The target is a carboxyltransferase domain-containing protein from Burkholderiales.

Target sequence: MNAPAVPRLHALGDAALLCELPPPATLAAQQRIWALAREAGAWPDVQEVLPGMNNLTLLFDPQQVDAGELELRVL

Starting antibody Fv, with heavy (H:) and light (L:) chains each numbered sequentially: VH: QVQLQQSGAELARPGASVKLSCKASGYNFIRIEFQWLKQRPGQGLEWIGAIILYTGKIKFTQKFKDKATLTADKSSTTAYMQLSSLASEDSAVYYCARTDVTDYEFEYWGQGTTLTVSS VL: QAVVTQESALTTSPGETVTLTCRSSTGAVTTKNYANWVQEKPDHLFTGLIGGTSNRLPGVPARFSGSLIGDKAALIITGAQTEDEAIYFCALYIGKLWVFGGGTKLTVL

This is the structural model for those sequences.
């Protein structure tokens, strides 16, 4: 991989953001997911952070922050 | 180093419109959110609204929803605020400030644009 | 609608510690309000001091600090200097909108 993979971002309704790294799932990719999970867990406007295999789901209060702002933070 | 340059003083008649600008220079523009504020003589600051440069997403205090129109130009890194149906209460100094959507810090401020609406 | 309340004026002396407070009508101030402190000096010179409740912005002297005290945001100036005479505004993020306080005029005599 010549450059860091860019996550694919999906709004799940108005209160969740799914962040996926492109396949294949690798240890390096999973370490990026865990690092992002730790960073996002400290954001006051994020309620819950759910790491999965090669992905991360952010749960947030849509009255506190918009998905579009969270997307800019992830990128 | 980020600097904000606002457009020059404006003199307008009641009922007219004016368009104010705020140009950001420097780096790190992908997350820029431009904030607009109003300060009447001898008064505190009043937040008008904001626009995210990259997405065009706008937020307003309800009071200004029908008074102000916010736009931005990514290629010049410039935010604009148009004030319509001007009245004497619109006479003020208008400021832009720049925040980053990740931290919401009012780090950089423009020099202000004085608007005088003469009856 | 939300109201942010600050002391209208405070007087201190060089070398003293002074605390400015910032209260929200909607409830206790938390880190979700991203409290900001902004200094206004003569000729409309605005300088950001604190963001995110306690983060000192680049170039801001170390005597300025921010915290939550009880249910309010606070700006603490430890060892005030004569050049700190200014108006200090608090801003709170409430319901995805910014609400500014009326400002505190700090006099340093």
């Amino acid at each position: 991989m010549n450059a860091p993979a860019v996550p694919r971002l999906h709004a799940l309704g108005d209160a969740a953001l799914l962040c996926e790294l492109p396949p294949p799932a690798t240890l390096a990719a999973q370490q990026r997911i865990w690092a992002l999970a730790r960073e996002a867990g400290a954001w006051p406007d994020v309620q819950e952070v759910l790491p999965g295999m090669n992905n991360l789901t952010l749960l947030f209060d849509p009255q506190q922050v918009d998905a579009g702002e969270l997307e800019l933070r992830v990128l | 180093q980020v600097q904000l340059q606002q457009s020059g003083a404006e003199l307008a008649r009641p009922g007219a419109s004016v368009k104010l600008s705020c140009k950001a220079s420097g780096y790190n523009f992908i997350r820029i959110e431009f904030q607009w504020l109003k300060q009447r003589p001898g008064q505190g600051l009043e937040w008008i609204g904001a626009i995210i440069l990259y997405t065009g997403k706008i937020k307003f205090t309800q009071k200004f929803k029908d008074k102000a129109t916010l736009t931005a130009d990514k290629s010049s890194t410039t935010a604009y605020m148009q004030l319509s149906s001007l009245a004497s209460e619109d006479s003020a100094v208008y400021y832009c400030a720049r925040t980053d959507v990740t931290d919401y810090e009012f780090e950089y401020w423009g020099q202000g644009t004085t608007l005088t609406v003469s009856s | 609608q939300a109201v942010v309340t600050q002391e209208s004026a405070l007087t201190t002396s060089p070398g003293e510690t002074v605390t400015l407070t910032c209260r929200s009508s909607t409830g206790a101030v938390t880190t979700k309000n991203y409290a900001n402190w902004v200094q206004e000096k003569p000729d409309h010179l605005f300088t950001g001091l604190i963001g995110g409740t306690s983060n000192r912005l680049p170039g801001v002297p170390a005597r300025f600090s921010g915290s939550l005290i009880g249910d309010k945001a606070a700006l603490i100036i430890t060892g005030a200097q004569t050049e700190d005479e200014a108006i200090y505004f608090c801003a709170l993020y409430i319901g995805k909108l910014w609400v500014f306080g009326g400002g505190t005029k700090l006099t340093v005599l």

All structures and outcomes here were computed, and none has been confirmed by experiment.

## Variant 1

H:Ile52 to Arg was paired with L:Tyr34 to Lys. The isoleucine had rested against target Glu69, while the tyrosine had covered target Pro44 and hydrogen-bonded to target Asp45.

The variant ranked lower than the starting design and had no reliable placement on the target. Adding positive charge near acidic residues was evidently not enough.

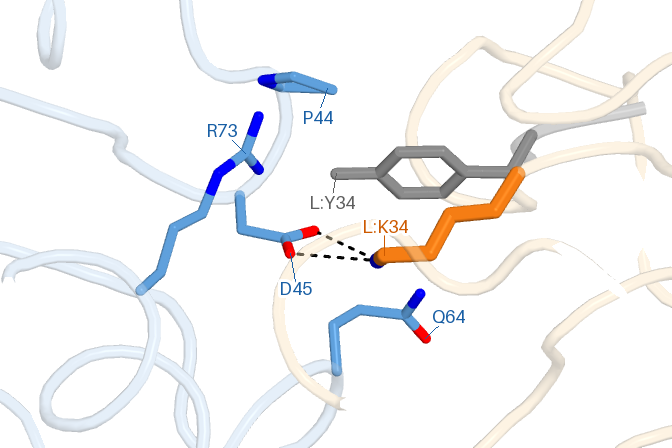
L:Tyr34 to Lys, with the old side chain gray, the new one orange, and target Pro44, Asp45, Gln64 and Arg73 blue. Dashes in these pictures mark polar contacts in a single prediction; the text counts only contacts that most of the models share.

## Variant 2

The edits were H:Ile30 to Glu, H:Tyr54 to Phe, L:Lys32 to Glu and L:Tyr93 to Leu. H:Ile30 had grazed target Leu72, and H:Tyr54 had packed against it. L:Lys32 had touched target Pro44 and made a backbone hydrogen bond to Gln64, while L:Tyr93 had brushed target Gln64 and Glu69.

Predicted binding was weaker, and the pose was uncertain. The new glutamates may have suited this acidic site poorly.

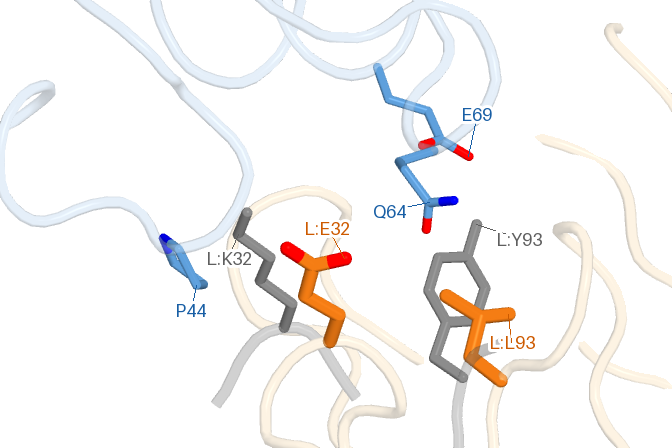
L:Lys32 to Glu and L:Tyr93 to Leu, with target Pro44, Gln64 and Glu69.

## Variant 3

H:Ile52 to Tyr alone replaced the side chain lying against target Glu69.

It came out behind the starting design in the prediction, with no dependable pose. Arginine had also appeared here in a losing variant, so room for large side chains may be limited.

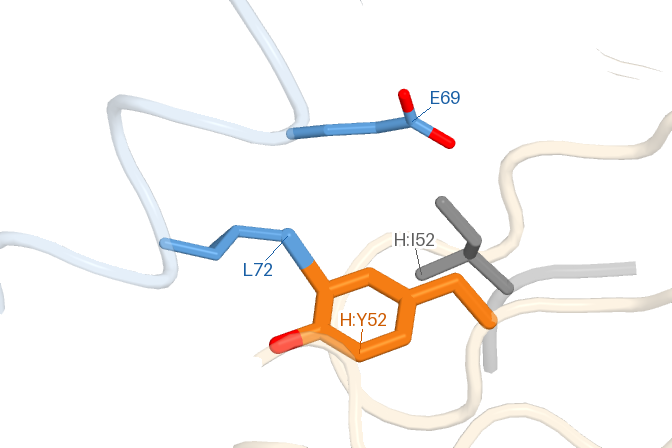
H:Ile52 to Tyr beside target Glu69 and Leu72.

## Variant 4

H:Val101 to Gln came with L:Lys32 to Thr. The valine had contacted target Leu72 and the lysine target Pro44, with backbone hydrogen bonds to target Arg73 and Gln64, respectively.

Predicted affinity fell, and the new contacts could not be established. Losing either a nonpolar contact or a positive charge could have been responsible.

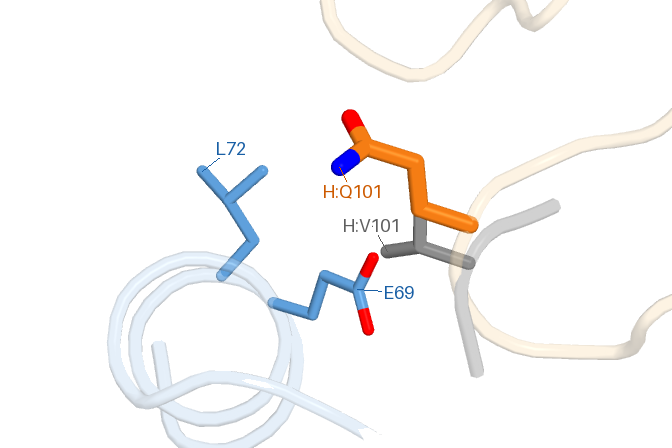
H:Val101 to Gln near target Glu69 and Leu72.

## Variant 5

This variant combined H:Thr102 to Arg with L:Lys96 to Asn. The threonine had leaned on target Arg73. The lysine had stretched along a target loop, hydrogen-bonding to the Pro62 backbone, lying against Gln63, Gln64 and Val65, and forming a salt bridge with Asp66.

The result was a predicted loss, without a trustworthy pose. Asparagine probably could not span that loop, and the new arginine may have repelled target Arg73.

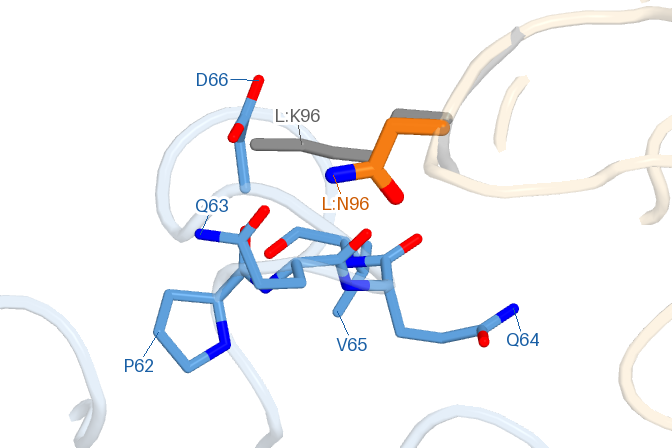
L:Lys96 to Asn, overlaid on the earlier design's pose, with target Pro62 through Asp66.

## Variant 6

L:Tyr34 to Ser removed the ring that had sat against target Pro44 and presented a hydroxyl to target Asp45.

The variant ranked lower, and its placement was unresolved. Serine also has a hydroxyl, so tyrosine's reach and packing surface were probably what mattered.

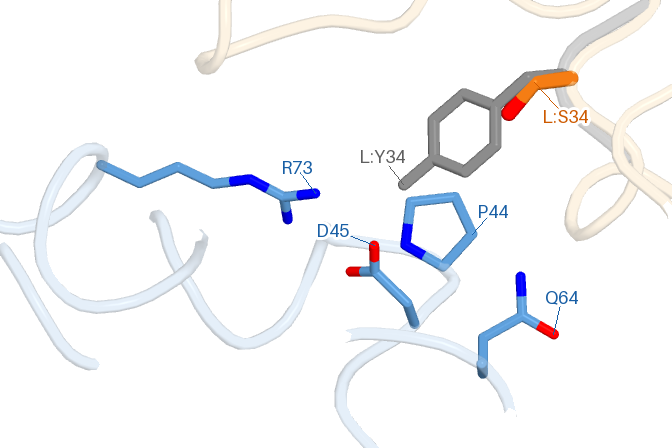
L:Tyr34 to Ser, overlaid on the earlier design's pose, with target Pro44, Asp45, Gln64 and Arg73.

## Variant 7

L:Thr31 to Met changed a contact with target Pro44, and L:Lys96 to Tyr replaced the residue spanning target Pro62 to Asp66.

Predicted binding weakened, with no clear pose. Tyrosine cannot form lysine's salt bridge, a plausible cost, although methionine's bulk may also have contributed.

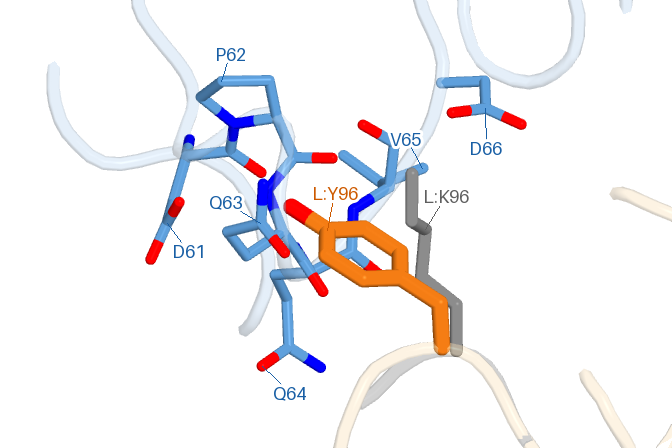
L:Lys96 to Tyr, overlaid on the earlier design's pose, with target Asp61 through Asp66.

## Variant 8

H:Arg31 to Lys, H:Lys59 to Gln, L:Tyr93 to Leu and L:Lys96 to Phe came together. H:Arg31 had hydrogen-bonded to the backbone of target Leu75, and L:Tyr93 had skimmed target Gln64 and Glu69. H:Lys59 and L:Lys96 had formed salt bridges with target Glu69 and Asp66, respectively.

Predicted affinity fell, leaving the starting antibody as the best design so far. No reliable pose emerged, but removing the partners of those acidic residues was a likely cause.

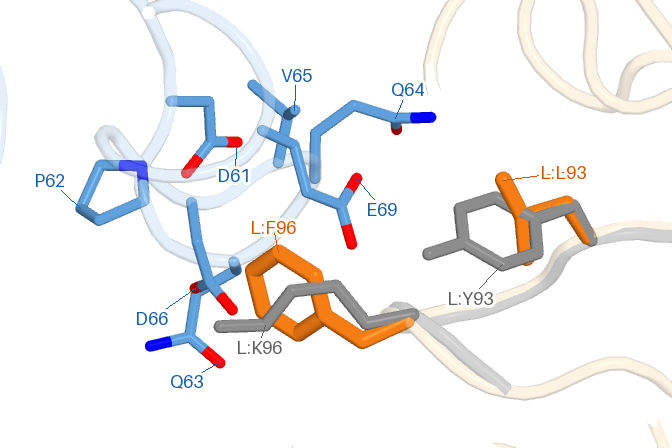
L:Lys96 to Phe and L:Tyr93 to Leu, overlaid on the earlier design's pose, with target Asp61 through Asp66 and Glu69.

## Variant 9

The edits were H:Ile32 to Leu, H:Tyr104 to Arg, L:Thr31 to Ala and L:Gly95 to Lys. H:Ile32 had made no consistent contact, and H:Tyr104 had hydrogen-bonded to target Glu69. L:Thr31 had rested on target Pro44, while L:Gly95 had just reached target Gln63.

The predicted gain was large, and all four edits were carried forward. H:Arg104 formed salt bridges with target Asp45 and Glu69, L:Ala31 still touched target Pro44, and H:Leu32 had no regular partner. L:Lys95 and L:Tyr93 made backbone hydrogen bonds to target Gln64, and the tyrosine also bonded to target Glu69. The backbone bond to target Arg73 shifted from H:Val101 to H:Thr102, and L:Lys96 lost its salt bridge.

Arginine's broad, charged tip can link neighboring carboxylates, which offers a plausible explanation, but no edit was tested alone.

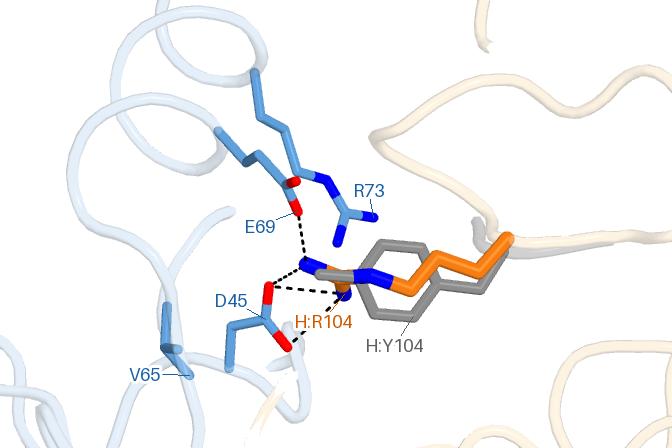
H:Tyr104 to Arg among target Asp45, Val65, Glu69 and Arg73.

## Variant 10

H:Arg104 to Ala was combined with L:Lys96 to Leu. The arginine had bridged target Asp45 and Glu69, and the lysine had followed target Pro62 through Val65.

The variant ranked far lower than the best design so far and could not be placed reliably. Neither replacement side chain carries charge or donates hydrogen bonds, which likely left this polar surface poorly matched.

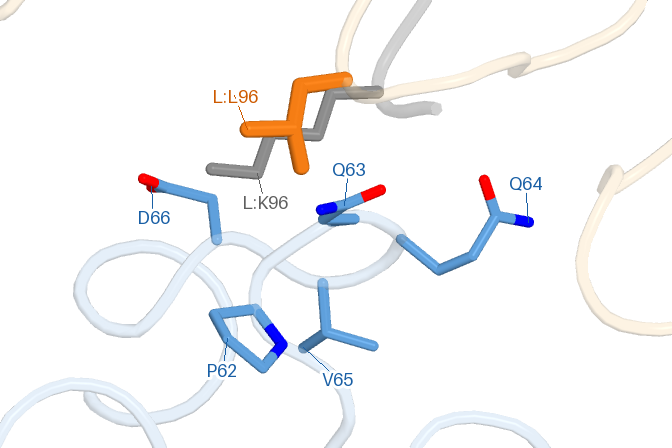
L:Lys96 to Leu alongside target Pro62 through Asp66.

## Variant 11

H:Asp103 to Thr altered a CDR-H3 residue with no persistent target contact.

Predicted affinity rose, and the edit was kept. The threonine had no steady contact either, but H:Thr55 now packed against target Leu72 and H:Thr102 against target Trp43. The backbone bond to target Arg73 returned from H:Thr102 to H:Val101, while L:Tyr93 lost its bond to target Glu69. The benefit was presumably indirect, through a reshaped loop or less negative charge near an acidic surface.

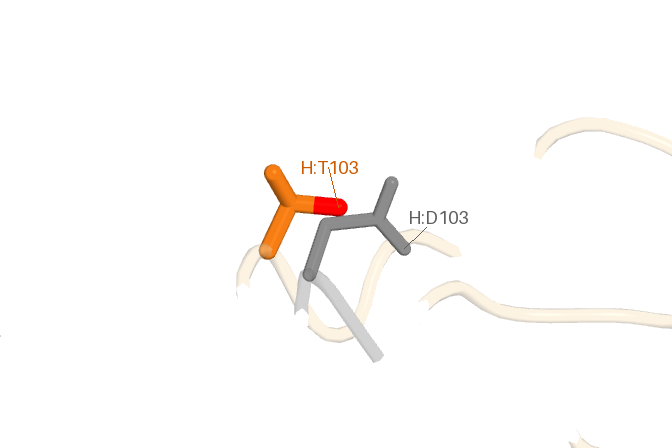
H:Asp103 to Thr, with no target residue close enough to draw.

## Variant 12

This variant carried H:Ile30 to Leu, H:Val101 to Met, L:Lys32 to Val and L:Tyr93 to Asn. Both heavy-chain residues had touched target Leu72, with the valine also making a backbone bond to target Arg73. L:Lys32 had grazed target Pro44 and Gln64, and L:Tyr93 target Gln64 and Glu69.

It came out behind in the prediction. H:Leu30 added contact with target Leu75, H:Met101 added target Glu69, and L:Val32 settled against target Pro44 and Gln64. However, L:Asn93 had no lasting contact, and H:Ile52 and H:Thr55 came away from target Leu72. The added packing apparently did not make up for what was lost.

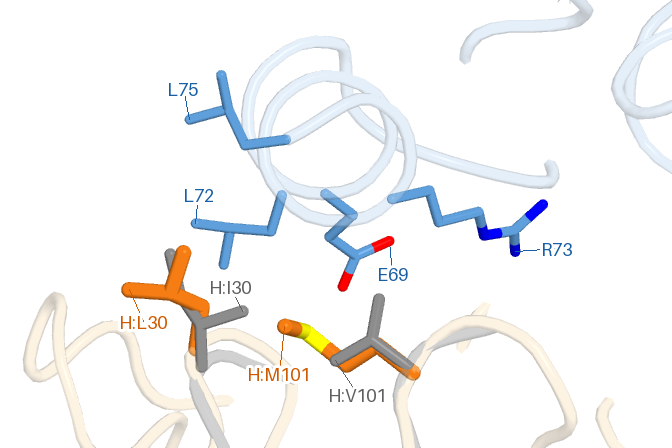
H:Val101 to Met and H:Ile30 to Leu, with target Glu69, Leu72, Arg73 and Leu75.

## Variant 13

H:Ile30 to Thr accompanied L:Lys96 to Ile. In the best design so far, H:Ile30 lay against target Leu72, and L:Lys96 ran along the target's Pro62 loop, again forming a salt bridge with Asp66.

Predicted binding was much weaker. H:Thr30 hardly reached target Leu72. L:Ile96 retained only target Gln64 and Val65, losing the hydrogen bond and salt bridge. This suggested that hydrocarbon packing could not replace lysine's charged tip, though H:Thr30 may have shared the blame.

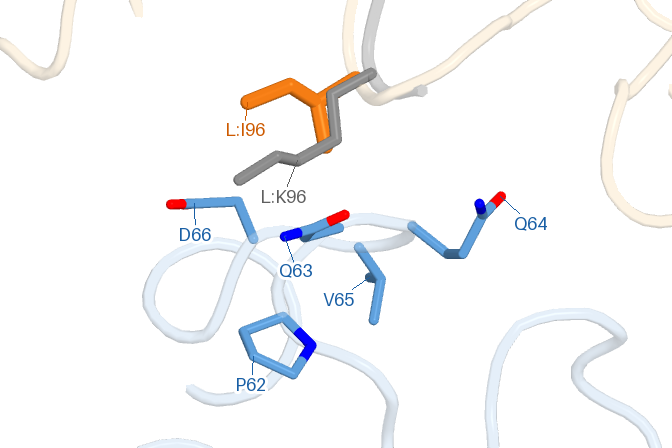
L:Lys96 to Ile beside target Pro62 through Asp66.

## Variant 14

The edits were H:Arg31 to Tyr, H:Lys59 to Thr, H:Arg104 to Met and L:Tyr34 to Leu. H:Arg31 had touched target Leu72, and H:Lys59 had paired with target Glu69. H:Arg104 had bridged target Asp45 and Glu69, while L:Tyr34 had engaged target Pro44 and Asp45.

A large predicted loss followed, with no credible pose. Stripping partners from target Asp45 and Glu69 together was the probable reason.

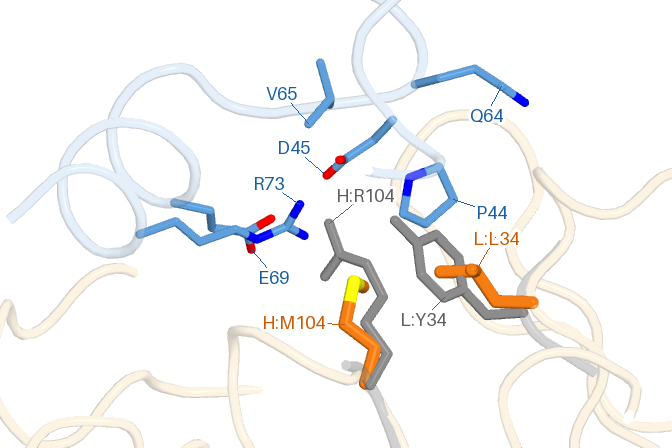
H:Arg104 to Met and L:Tyr34 to Leu, with target residues including Pro44, Asp45 and Glu69.

## Variant 15

L:Tyr93 to Thr shortened a residue that had only brushed target Gln64 and Glu69.

The variant ranked lower, and the threonine made no consistent contact. Such light contacts hardly explain the result, so the ring may also have supported its own loop.

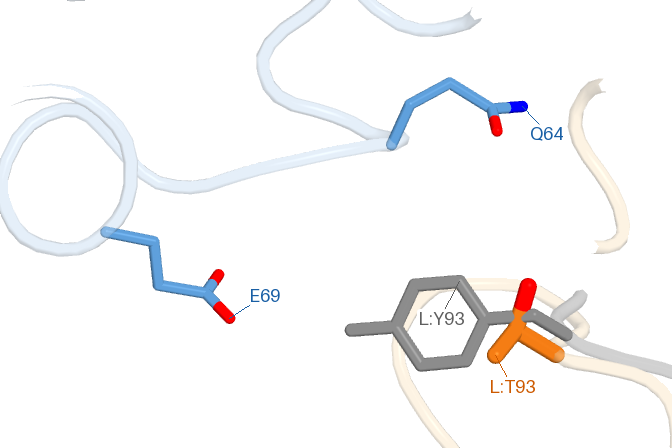
L:Tyr93 to Thr near target Gln64 and Glu69.

## Variant 16

H:Lys57 to Arg was tried with H:Arg104 to Phe. H:Lys57 had paired with target Asp66. H:Arg104 had linked target Asp45 and Glu69 while sitting near the like charge of target Arg73.

Predicted affinity fell sharply, and the pose was uncertain. Since the first edit preserved charge, losing the H:Arg104 salt bridges was the likelier cause, though it was not isolated.

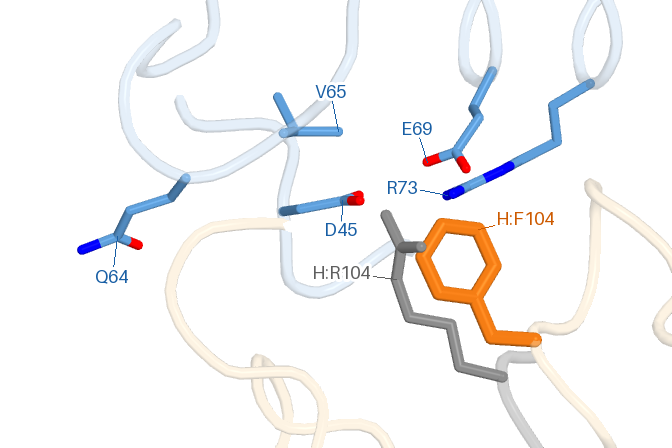
H:Arg104 to Phe among target Asp45, Gln64, Val65, Glu69 and Arg73.

## Variant 17

H:Ile30 to Lys, H:Arg31 to Tyr, H:Arg104 to Ile and L:Lys32 to Ile were combined. The first two positions had contacted target Leu72, H:Arg104 had bridged target Asp45 and Glu69, and L:Lys32 had skimmed target Pro44 and Gln64.

The variant came out far behind in the prediction. H:Tyr31 stayed against target Leu72, L:Ile32 packed against target Pro44, Asp45 and Gln64 with a backbone bond to the last, and L:Tyr34 hydrogen-bonded to target Arg73. But H:Lys30 and H:Ile104 found no steady partners. H:Val101 also lost its backbone bond, H:Thr102 its contact with target Trp43, and L:Lys96 its salt bridge. The new contacts seemingly could not offset these losses.

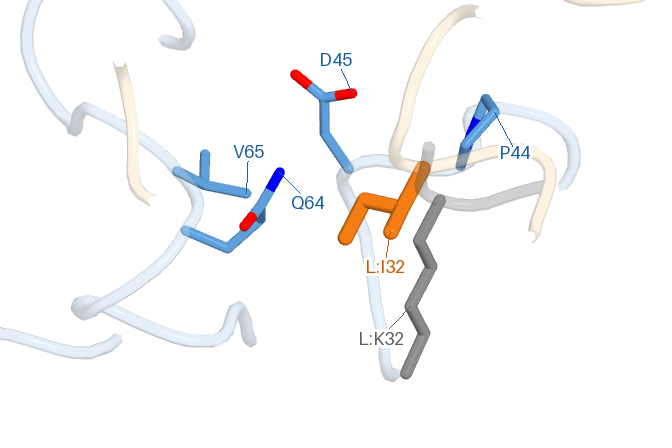
L:Lys32 to Ile with target Pro44, Asp45, Gln64 and Val65.

## Variant 18

H:Phe29 to Ser and H:Leu53 to Pro changed residues in CDR-H1 and CDR-H2 that had no regular target contact.

Predicted binding was stronger, and both edits were kept. Neither new residue engaged the target steadily, but H:Ile52 gained packing against target Glu69, H:Lys59 a salt bridge with target Asp66, and L:Lys96 packing against that same aspartate. One or both edits may have repositioned the loops.

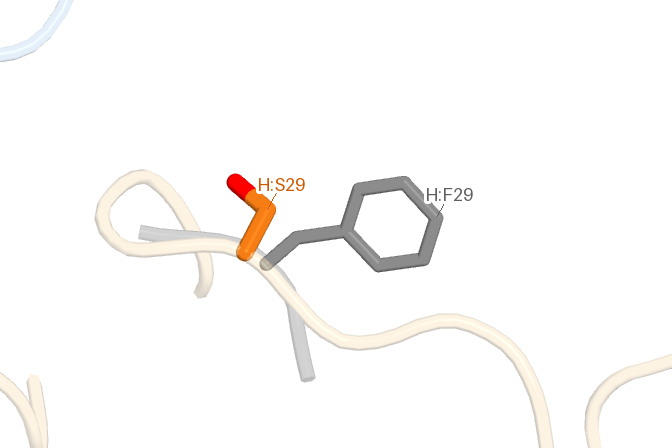
H:Phe29 to Ser, with no target residue near enough to show.

## What the predictions favored

Variant 18 was the overall best, ranking far higher than the start, with a confidently predicted interface. It carried H:Phe29 to Ser, H:Ile32 to Leu, H:Leu53 to Pro, H:Asp103 to Thr, H:Tyr104 to Arg, L:Thr31 to Ala and L:Gly95 to Lys.

Final sequence: VH: QVQLQQSGAELARPGASVKLSCKASGYNSIRLEFQWLKQRPGQGLEWIGAIIPYTGKIKFTQKFKDKATLTADKSSTTAYMQLSSLASEDSAVYYCARTDVTTREFEYWGQGTTLTVSS VL: QAVVTQESALTTSPGETVTLTCRSSTGAVTAKNYANWVQEKPDHLFTGLIGGTSNRLPGVPARFSGSLIGDKAALIITGAQTEDEAIYFCALYIKKLWVFGGGTKLTVL

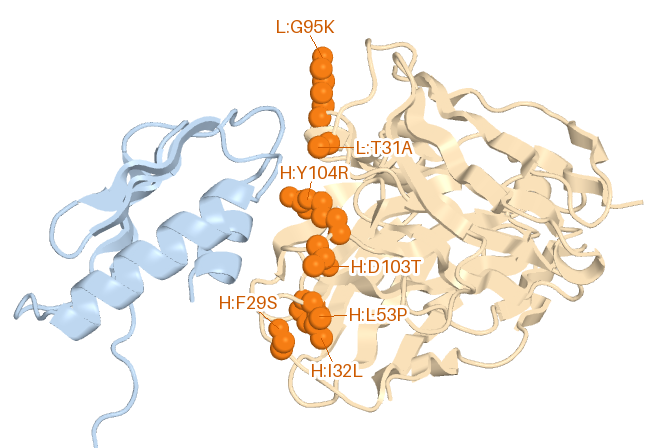
The final complex, with the target pale blue, the binder pale orange, and side chains that differ from the start as orange spheres.

The predictions favored long, positive side chains placed to meet the target's acidic residues: H:Arg104 between Asp45 and Glu69, H:Lys59 between Asp66 and Glu69, and L:Lys96 along the loop from Pro62 to Asp66.

Around these, they favored tyrosine at L:34 for target Pro44 and Asp45, and at L:93, which joined L:Lys32 and L:Lys95 in backbone bonds to target Gln64. Target Leu72 was surrounded by nonpolar surfaces of H:Ile30, H:Ile52, H:Tyr54 and H:Thr55, with H:Arg31 bonding to its backbone. Compact H:Val101 met target Glu69 and Arg73, and H:Thr102 met target Trp43 and Arg73. Loop edits outside direct contact also brought predicted gains.

The predictions disfavored small replacements for the two light-chain tyrosines and a bulky residue at H:52. Every variant that put an uncharged residue in place of H:Arg104, H:Lys59 or L:Lys96 also ranked lower, although each carried other edits too.